Editing an antibody Fv against an HTH cro/C1-type domain-containing protein

Target sequence: MRNKLIDKAIGMVGSQQKLAEICNVKQPSVWAWLHGKKKPSATSAKRIELATNGAIQANKLRPDLHEIFGEV

Starting Fv, with heavy (HC) and light (LC) chains each numbered sequentially: VH: EVQLVESGGGLVQPGGSLRLSCAASGFTLRNEQMHWVRQAPGKGLEWVAYIHPKFSVTSYADSVKGRFTISADTSKNTAYLQMNSLRAEDTAVYYCARLWTGGSRLPDPSYWGQGTLVTVSS VL: DIQMTQSPSSLSASVGDRVTITCRASQSISLPVAWYQQKPGKAPKLLIYSDSNLQSGVPSRFSGSRSGTDFTLTISSLQPEDFATYYCQQSFLFIVTFGQGTKVEIK

Predicted complex (target, then binder):
Amino acid sequence: MRNKLIDKAIGMVGSQQKLAEICNVKQPSVWAWLHGKKKPSATSAKRIELATNGAIQANKLRPDLHEIFGEV
Amino acid sequence: EVQLVESGGGLVQPGGSLRLSCAASGFTLRNEQMHWVRQAPGKGLEWVAYIHPKFSVTSYADSVKGRFTISADTSKNTAYLQMNSLRAEDTAVYYCARLWTGGSRLPDPSYWGQGTLVTVSS
Amino acid sequence: DIQMTQSPSSLSASVGDRVTITCRASQSISLPVAWYQQKPGKAPKLLIYSDSNLQSGVPSRFSGSRSGTDFTLTISSLQPEDFATYYCQQSFLFIVTFGQGTKVEIK
Repeated sequence: MRNKLIDKAIGMVGSQQKLAEICNVKQPSVWAWLHGKKKPSATSAKRIELATNGAIQANKLRPDLHEIFGEV
Repeated sequence: EVQLVESGGGLVQPGGSLRLSCAASGFTLRNEQMHWVRQAPGKGLEWVAYIHPKFSVTSYADSVKGRFTISADTSKNTAYLQMNSLRAEDTAVYYCARLWTGGSRLPDPSYWGQGTLVTVSS
Repeated sequence: DIQMTQSPSSLSASVGDRVTITCRASQSISLPVAWYQQKPGKAPKLLIYSDSNLQSGVPSRFSGSRSGTDFTLTISSLQPEDFATYYCQQSFLFIVTFGQGTKVEIK
């Protein structure tokens, strides 16, 4: 299942490789996020939020981490 | 009450080094973004550097990459700007600031220190 | 990197005039903008955040708007205390960009 928020983040920053650089991870991690194979870490979710000026919110990337990011 | 207090400005020769400090009070620096912004005499604002200590984010303007390093000591609630290989064009008032950036439906505070003057001259 | 092209770089106006300042972002992504006011010898202060929201304590004669990548600050009726330089600001990819500033002078 394609992750719509990760897809939007990729479109905003330009590429999967660019999103990987922003998150300080390797590009296969971003591919795994995009295709629903893995979830971004709490740190990656927040870095995406910071880099996109809040357009992609960490609490929506990881709604299961409500103690960290607040509830969806 | 939030306060940001810069210190460490002064006169330095070209090629020299200087470290600026930004003491923060009224909030926990570890959890917040912090910026350095400079303004040359009679000129506009120029963003210099950004740190978010909790998420290990640092970023620099192209004009200072490789010469300046932003850091934070969260136990002292203080941010720093280490400036090496200084040039005449680095002469400016340096502000530490918590700039507005998006991501919240509620207003984020924006706070600026008073500024500290750095003069790079022979 | 985003470039913010601010215009005009300066203007002269009389008390009571309507003043409009424009910024254009070089990037096509529509991201929010803040506006700052700076008086001589002082640190800047936030006027408008997220394109159009007034910061607490800012008079209602200030307003902001966005159309795509064009951003506007308007002062509906210029007052003597509005003599200042105004800057727009945007951030993206951990980079912050200010416009070059607009100096507003009283005629």

All structures and outcomes here are computed predictions, not measurements.

1. Problem: The starting Fv is the template, meaning the best design so far. HC Phe55 packs on target Thr43 and Lys46 and backbone-bonds to Arg47, LC Leu31 grazes target Met12, Thr52 and Asn53, and LC Phe94 contacts target Ile22, Arg47, Leu50 and Ala51. Would HC Phe55Gly + LC Leu31Ile + LC Phe94Asn mature affinity? Solution: No, predicted affinity erodes sharply. No reliable pose emerges, probably because two aromatic packing surfaces disappear.

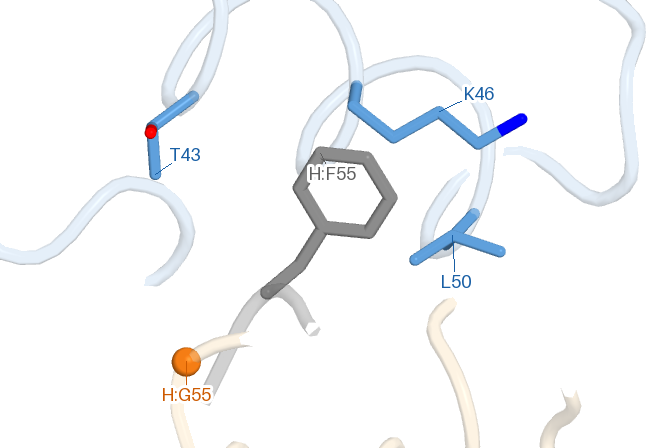
HC Phe55Gly overlaid on the template's pose near target Thr43, Lys46 and Leu50, with the old side chain gray, the new orange and target residues blue. These views use one predicted model apiece and draw its polar contacts as dashes; the discussion ignores those that don't recur across predictions.

2. Problem: HC Ser56 and Gly102 make backbone hydrogen bonds to target Arg47 and Asn53 respectively; LC Phe92 packs on target Met12, Val13 and Thr52. HC Ser56Gly + HC Gly102Ala + LC Phe92Tyr would impair recognition. True? Solution: True, predicted recognition suffers badly. Both bonds survive, but LC Tyr92 bonds to target Met12's backbone and leaves Val13, while LC Ile29 loses Met12. The hydroxyl may disturb this nonpolar patch.

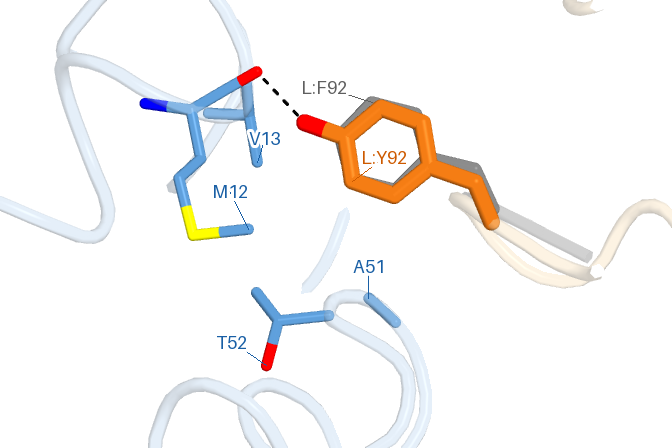
LC Phe92Tyr with target Met12, Val13, Ala51 and Thr52.

3. Problem: LC Leu93, in CDR-L3, packs on target Val13 and Ile22 and bonds backbone-to-backbone with Ala51. Would you expect LC Leu93Gly to loosen the hold? Solution: Yes, the modelled hold loosens greatly. The Ala51 bond remains, but the side-chain packing goes, as does HC Gly102's bond to target Asn53. Leucine's hydrophobic contact apparently matters.

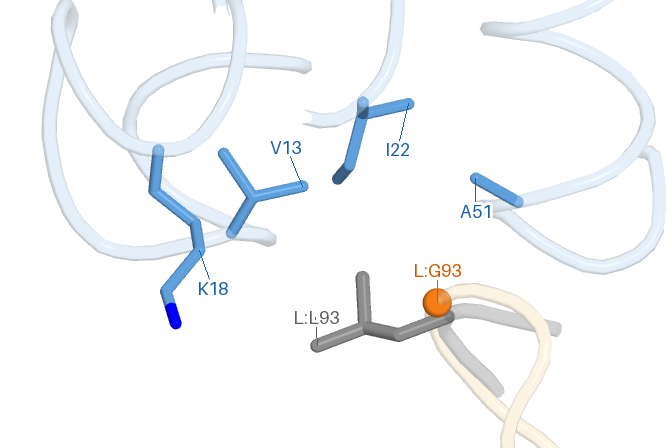
LC Leu93Gly with target Val13, Lys18, Ile22 and Ala51.

4. Problem: HC His52 rests on target Leu50, HC Phe55 on Thr43 and Lys46, and LC Leu93 on Val13 and Ile22. Would HC His52Phe + HC Phe55Trp + LC Leu93Asp give a stronger or weaker binder? Solution: Much weaker, by prediction, with no dependable pose. Placing a charge against nonpolar residues is a plausible cause.

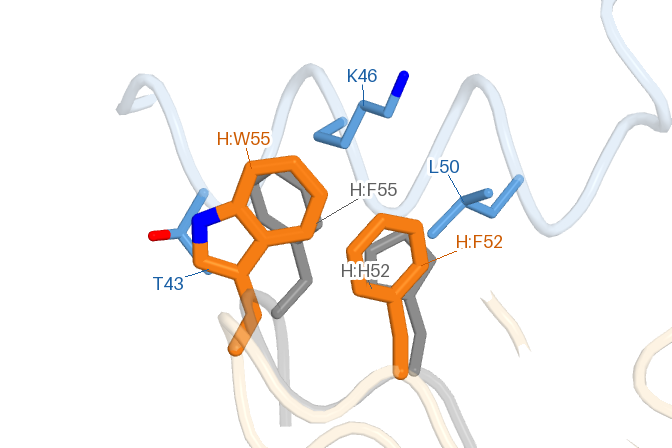
HC His52Phe + HC Phe55Trp overlaid on the template's pose near target Thr43, Lys46 and Leu50.

5. Problem: HC Gly102 bonds to target Asn53, while LC Leu93 and Phe94 share target Ile22. My budget covers only improvements. Does HC Gly102Ser + LC Leu93Ile + LC Phe94Val qualify? Solution: It doesn't; predicted binding plunges and placement becomes uncertain. Both LC replacements are hydrophobic but branch near the backbone, so shape may matter too.

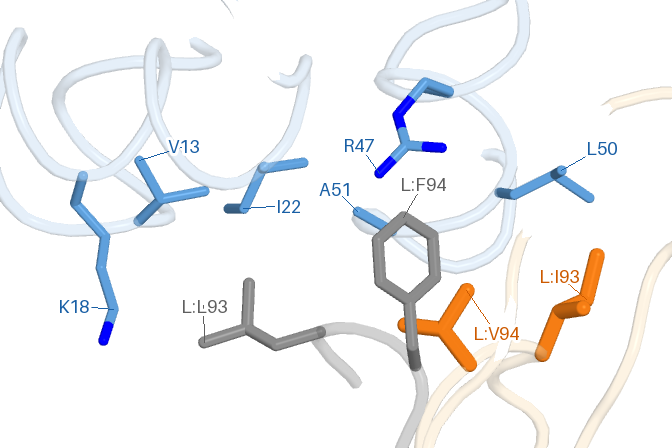
LC Leu93Ile + LC Phe94Val overlaid on the template's pose near target Val13, Ile22, Leu50 and Ala51.

6. Problem: HC Gly103 skims target Asn53, Gly54 and Gln57; LC Phe92 and Leu93 both cover target Val13. Would HC Gly103Asn + LC Phe92Asn + LC Leu93Tyr be affinity-maturing? Solution: No, computed affinity falls steeply, without a trustworthy pose. Replacing a ring with a small amide likely sacrifices hydrophobic packing, though no edit is isolated.

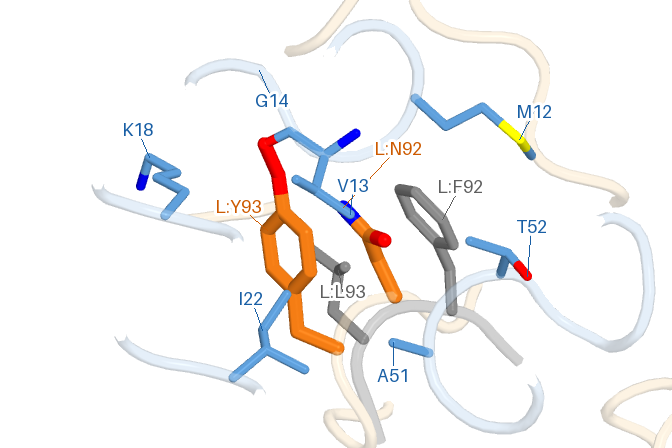
LC Phe92Asn + LC Leu93Tyr with target Met12, Val13, Ile22 and Thr52.

7. Problem: HC Gln33 has no steady contact, HC Phe55 lies on target Thr43 and Lys46, and HC Gly103 only brushes the Asn53 loop. HC Gln33Glu + HC Phe55Tyr + HC Gly103Val would impair recognition. True? Solution: Not true; predicted recognition improves, and this becomes the template. HC Tyr55 keeps the old contacts, HC Glu33 reaches target Leu50, and HC Val103 packs on target Glu49, Leu50 and Asn53. Better coverage of Leu50 may outweigh LC Phe94's loss of target Arg47.

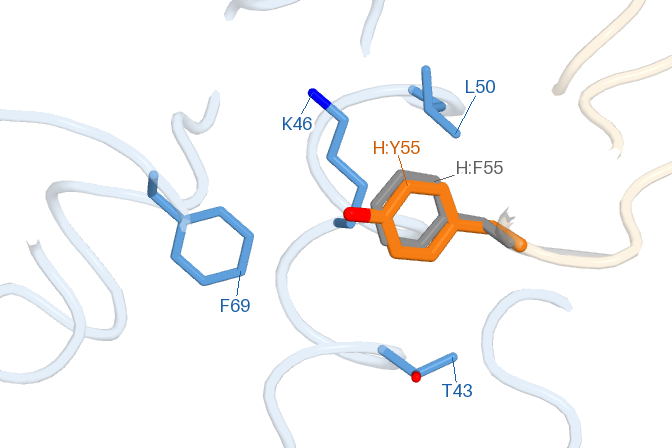
HC Phe55Tyr with target Thr43, Lys46, Leu50 and Phe69.

8. Problem: HC Thr101, in CDR-H3, just grazes target Asn53. Would HC Thr101Ser loosen the hold? Solution: No, the predicted hold tightens, and the edit joins the template. Serine lacks threonine's methyl but touches Asn53 just as lightly, so the contacts don't explain the gain.

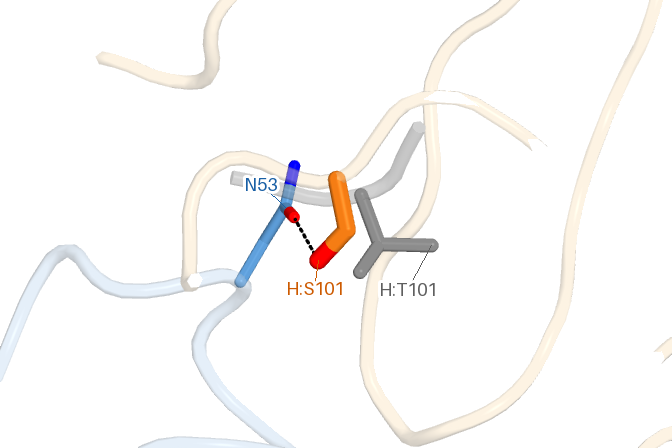
HC Thr101Ser with target Asn53.

9. Problem: HC Leu29 lacks steady contact, LC Ile29 packs on target Met12, and LC Ser91 bonds to target Asn53 through backbone and side chain. Is HC Leu29Ile + LC Ile29Leu + LC Ser91Gly stronger or weaker? Solution: Stronger in the model, so all three carry forward. LC Leu29 keeps Met12, LC Gly91 keeps only the backbone bond, and LC Pro32 now packs on Asn53. The serine hydroxyl seems dispensable.

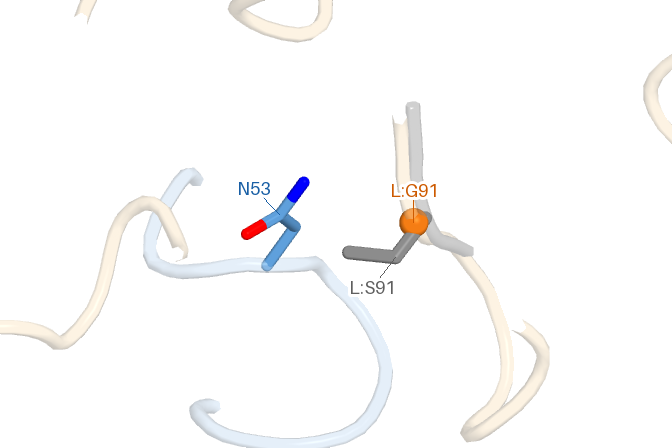
LC Ser91Gly with target Asn53.

10. Problem: HC Glu33 touches target Leu50, HC Gly102 bonds to Asn53, and LC Leu93 now packs only on Val13. Does HC Glu33Met + HC Gly102Ser + LC Leu93Tyr qualify as an improvement? Solution: It doesn't; predicted binding drops heavily. LC Tyr93 adds target Lys18 and Ile22, but HC Ser56 loses its bond to target Arg47 and LC Pro32 leaves Asn53. Extra bulk may shift the fit.

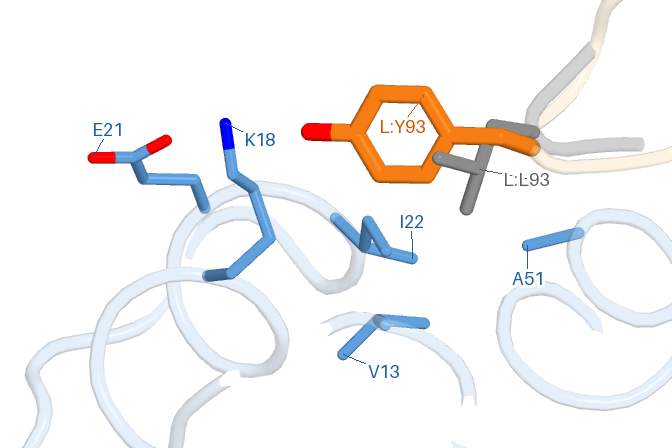
LC Leu93Tyr with target Val13, Lys18, Ile22 and Ala51.

11. Problem: LC Leu29 contacts target Met12, LC Leu93 contacts Val13, and LC Phe94 contacts Ile22, Leu50 and Ala51. Would LC Leu29Phe + LC Leu93Arg + LC Phe94Leu mature affinity? Solution: No, predicted affinity erodes severely, and no convincing pose remains. Arginine's charge and the lost ring at LC 94 could both spoil nonpolar packing.

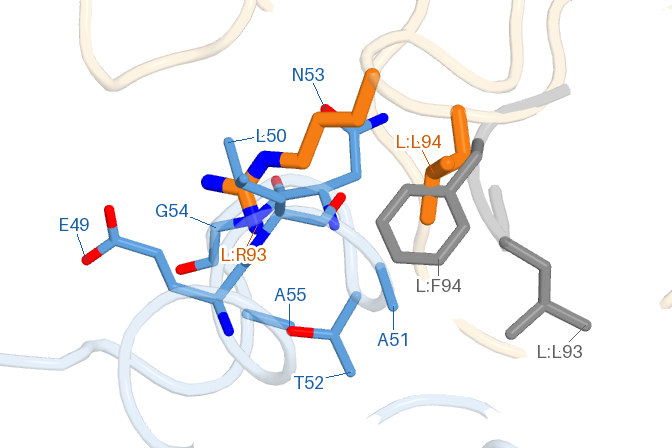
LC Leu93Arg + LC Phe94Leu overlaid on the template's pose near target Leu50, Ala51 and Thr52.

12. Problem: HC Ser56, in CDR-H2, backbone-bonds to target Arg47. HC Ser56Val would impair recognition. True? Solution: Not true; predicted recognition stays about steady, and the template stands. Valine only brushes Arg47, suggesting that the bond contributes little.

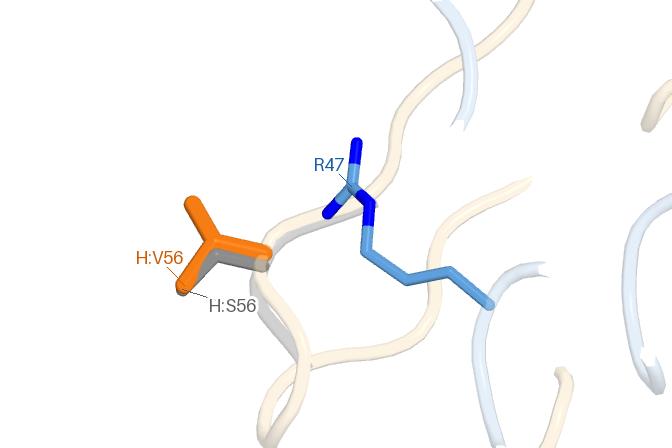
HC Ser56Val with target Arg47.

13. Problem: LC Leu93 packs on target Val13 and bonds to Ala51. Would LC Leu93Lys loosen the hold? Solution: Yes, the computed hold loosens drastically, leaving no reliable pose. This single edit suggests that a long, charged side chain cannot replace leucine on this hydrophobic surface.

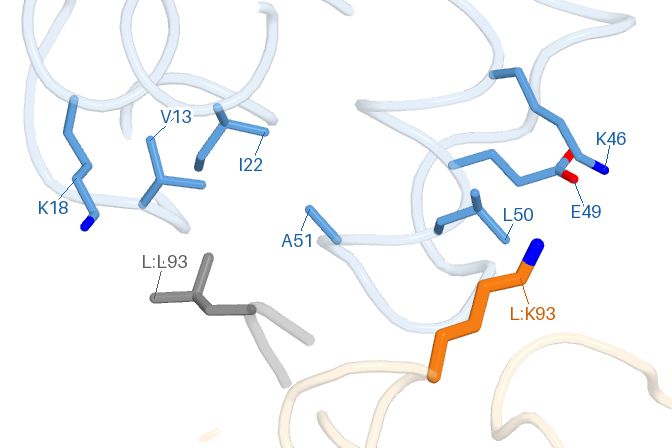
LC Leu93Lys overlaid on the template's pose near target Val13, Lys18, Ile22 and Ala51.

14. Problem: HC Tyr55 packs on target Thr43 and Lys46 and backbone-bonds to Arg47. Is HC Tyr55Trp stronger or weaker? Solution: Neither; predicted binding is comparable, so tyrosine stays. Tryptophan adds target Ala42, Ile68 and Phe69, but HC 55 and 56 lose their Arg47 bonds and HC Val103 leaves target Leu50. Gains and losses may cancel.

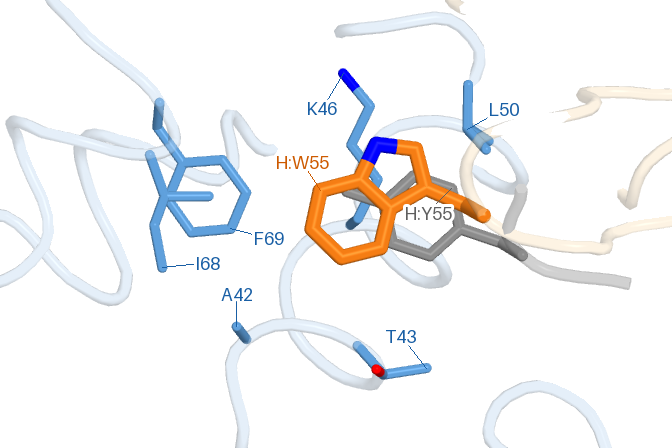
HC Tyr55Trp with target Ala42, Thr43, Lys46, Ile68 and Phe69.

15. Problem: HC Glu33 meets target Leu50, HC Tyr55 meets Thr43 and Lys46, and LC Leu31 skims Met12, Thr52 and Asn53. Does HC Glu33Thr + HC Tyr55Arg + LC Leu31Tyr merit an improvements-only budget? Solution: It doesn't; predicted binding falls far, with placement unresolved. Arginine may be repelled by target Lys46 and Arg47.

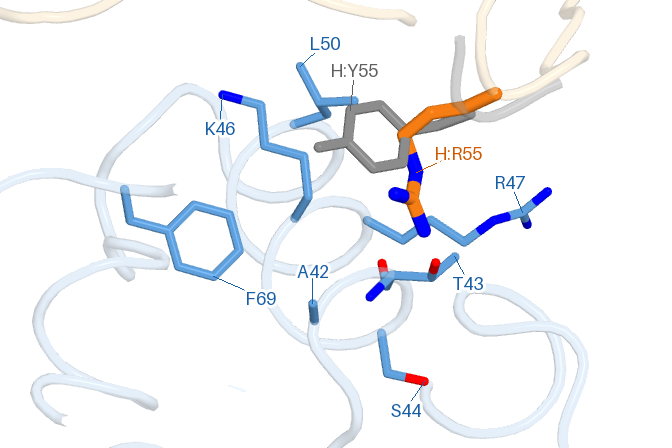
HC Tyr55Arg overlaid on the template's pose near target Thr43, Lys46 and Arg47.

16. Problem: HC Leu106 and LC Ser30 lack steady contacts; LC Gly91 backbone-bonds to target Asn53. Would HC Leu106Arg + LC Ser30Gly + LC Gly91Leu mature affinity? Solution: No, predicted affinity stays roughly flat, and the template is unchanged. LC Leu91 keeps the bond and packs on Asn53, which gains HC Ser101 and Val103 but loses LC Pro32. LC 91 apparently accommodates varied sizes.

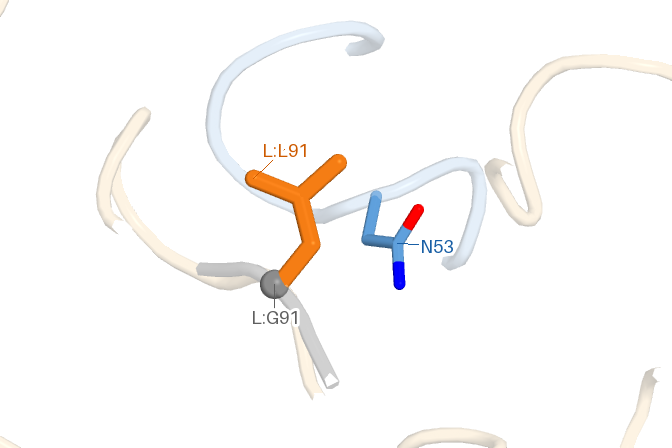
LC Gly91Leu with target Asn53.

17. Problem: HC Gly102 bonds to target Asn53, LC Leu31 grazes it, and LC Phe92 covers target Met12, Val13 and Thr52. HC Gly102His + LC Leu31Asn + LC Phe92Ser would impair recognition. True? Solution: True, modelled recognition is greatly impaired, with no credible pose. Histidine may crowd Asn53, and serine probably cannot replace the ring's packing.

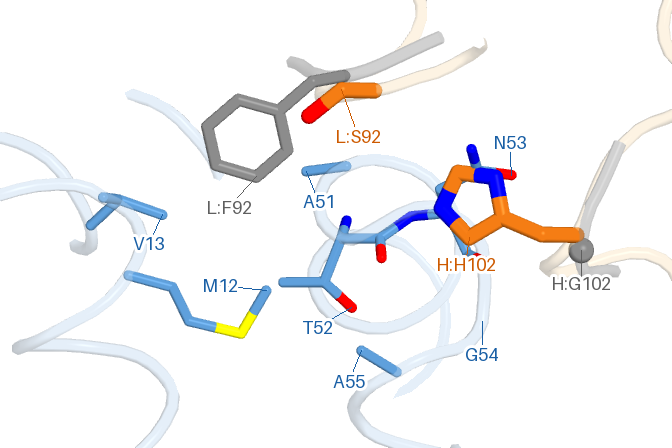
HC Gly102His + LC Phe92Ser overlaid on the template's pose near target Met12, Val13, Thr52 and Asn53.

Design 9 is the overall best, predicted to bind far better than the start through a confidently modelled interface. It carries HC Leu29Ile + Gln33Glu + Phe55Tyr + Thr101Ser + Gly103Val and LC Ile29Leu + Ser91Gly.

Final sequence: VH: EVQLVESGGGLVQPGGSLRLSCAASGFTIRNEEMHWVRQAPGKGLEWVAYIHPKYSVTSYADSVKGRFTISADTSKNTAYLQMNSLRAEDTAVYYCARLWSGVSRLPDPSYWGQGTLVTVSS VL: DIQMTQSPSSLSASVGDRVTITCRASQSLSLPVAWYQQKPGKAPKLLIYSDSNLQSGVPSRFSGSRSGTDFTLTISSLQPEDFATYYCQQGFLFIVTFGQGTKVEIK

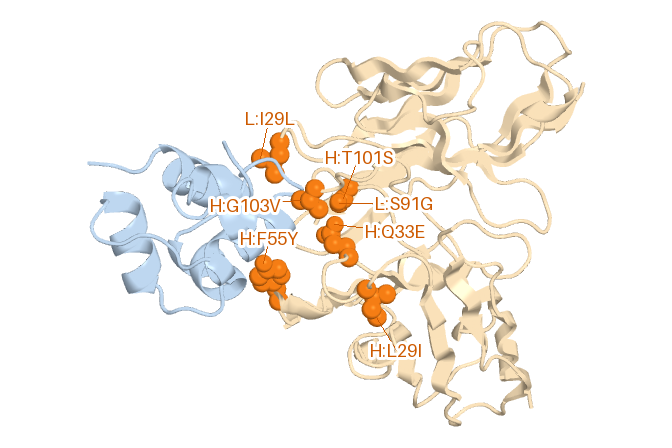
The final complex, target pale blue and binder pale orange, with side chains that differ from the start as orange spheres.

The predictions favor hydrophobic LC Phe92, Leu93 and Phe94 across target Met12, Val13, Ile22, Leu50, Ala51 and Thr52. Evidence is clearest for LC Leu93, where glycine and lysine each cost heavily alone. They also favor an aromatic HC 55 on target Thr43 and Lys46, HC Glu33, His52 and Val103 around target Leu50, serine at HC 101, and backbone bonds from HC Gly102 and LC 91 to target Asn53. HC 56 and LC 91 look more tolerant.

The predictions argue against charge at LC 93 and, from combined edits only, against removing the rings at HC 55, LC 92 and LC 94, adding a hydroxyl at LC 92, or enlarging HC Gly102.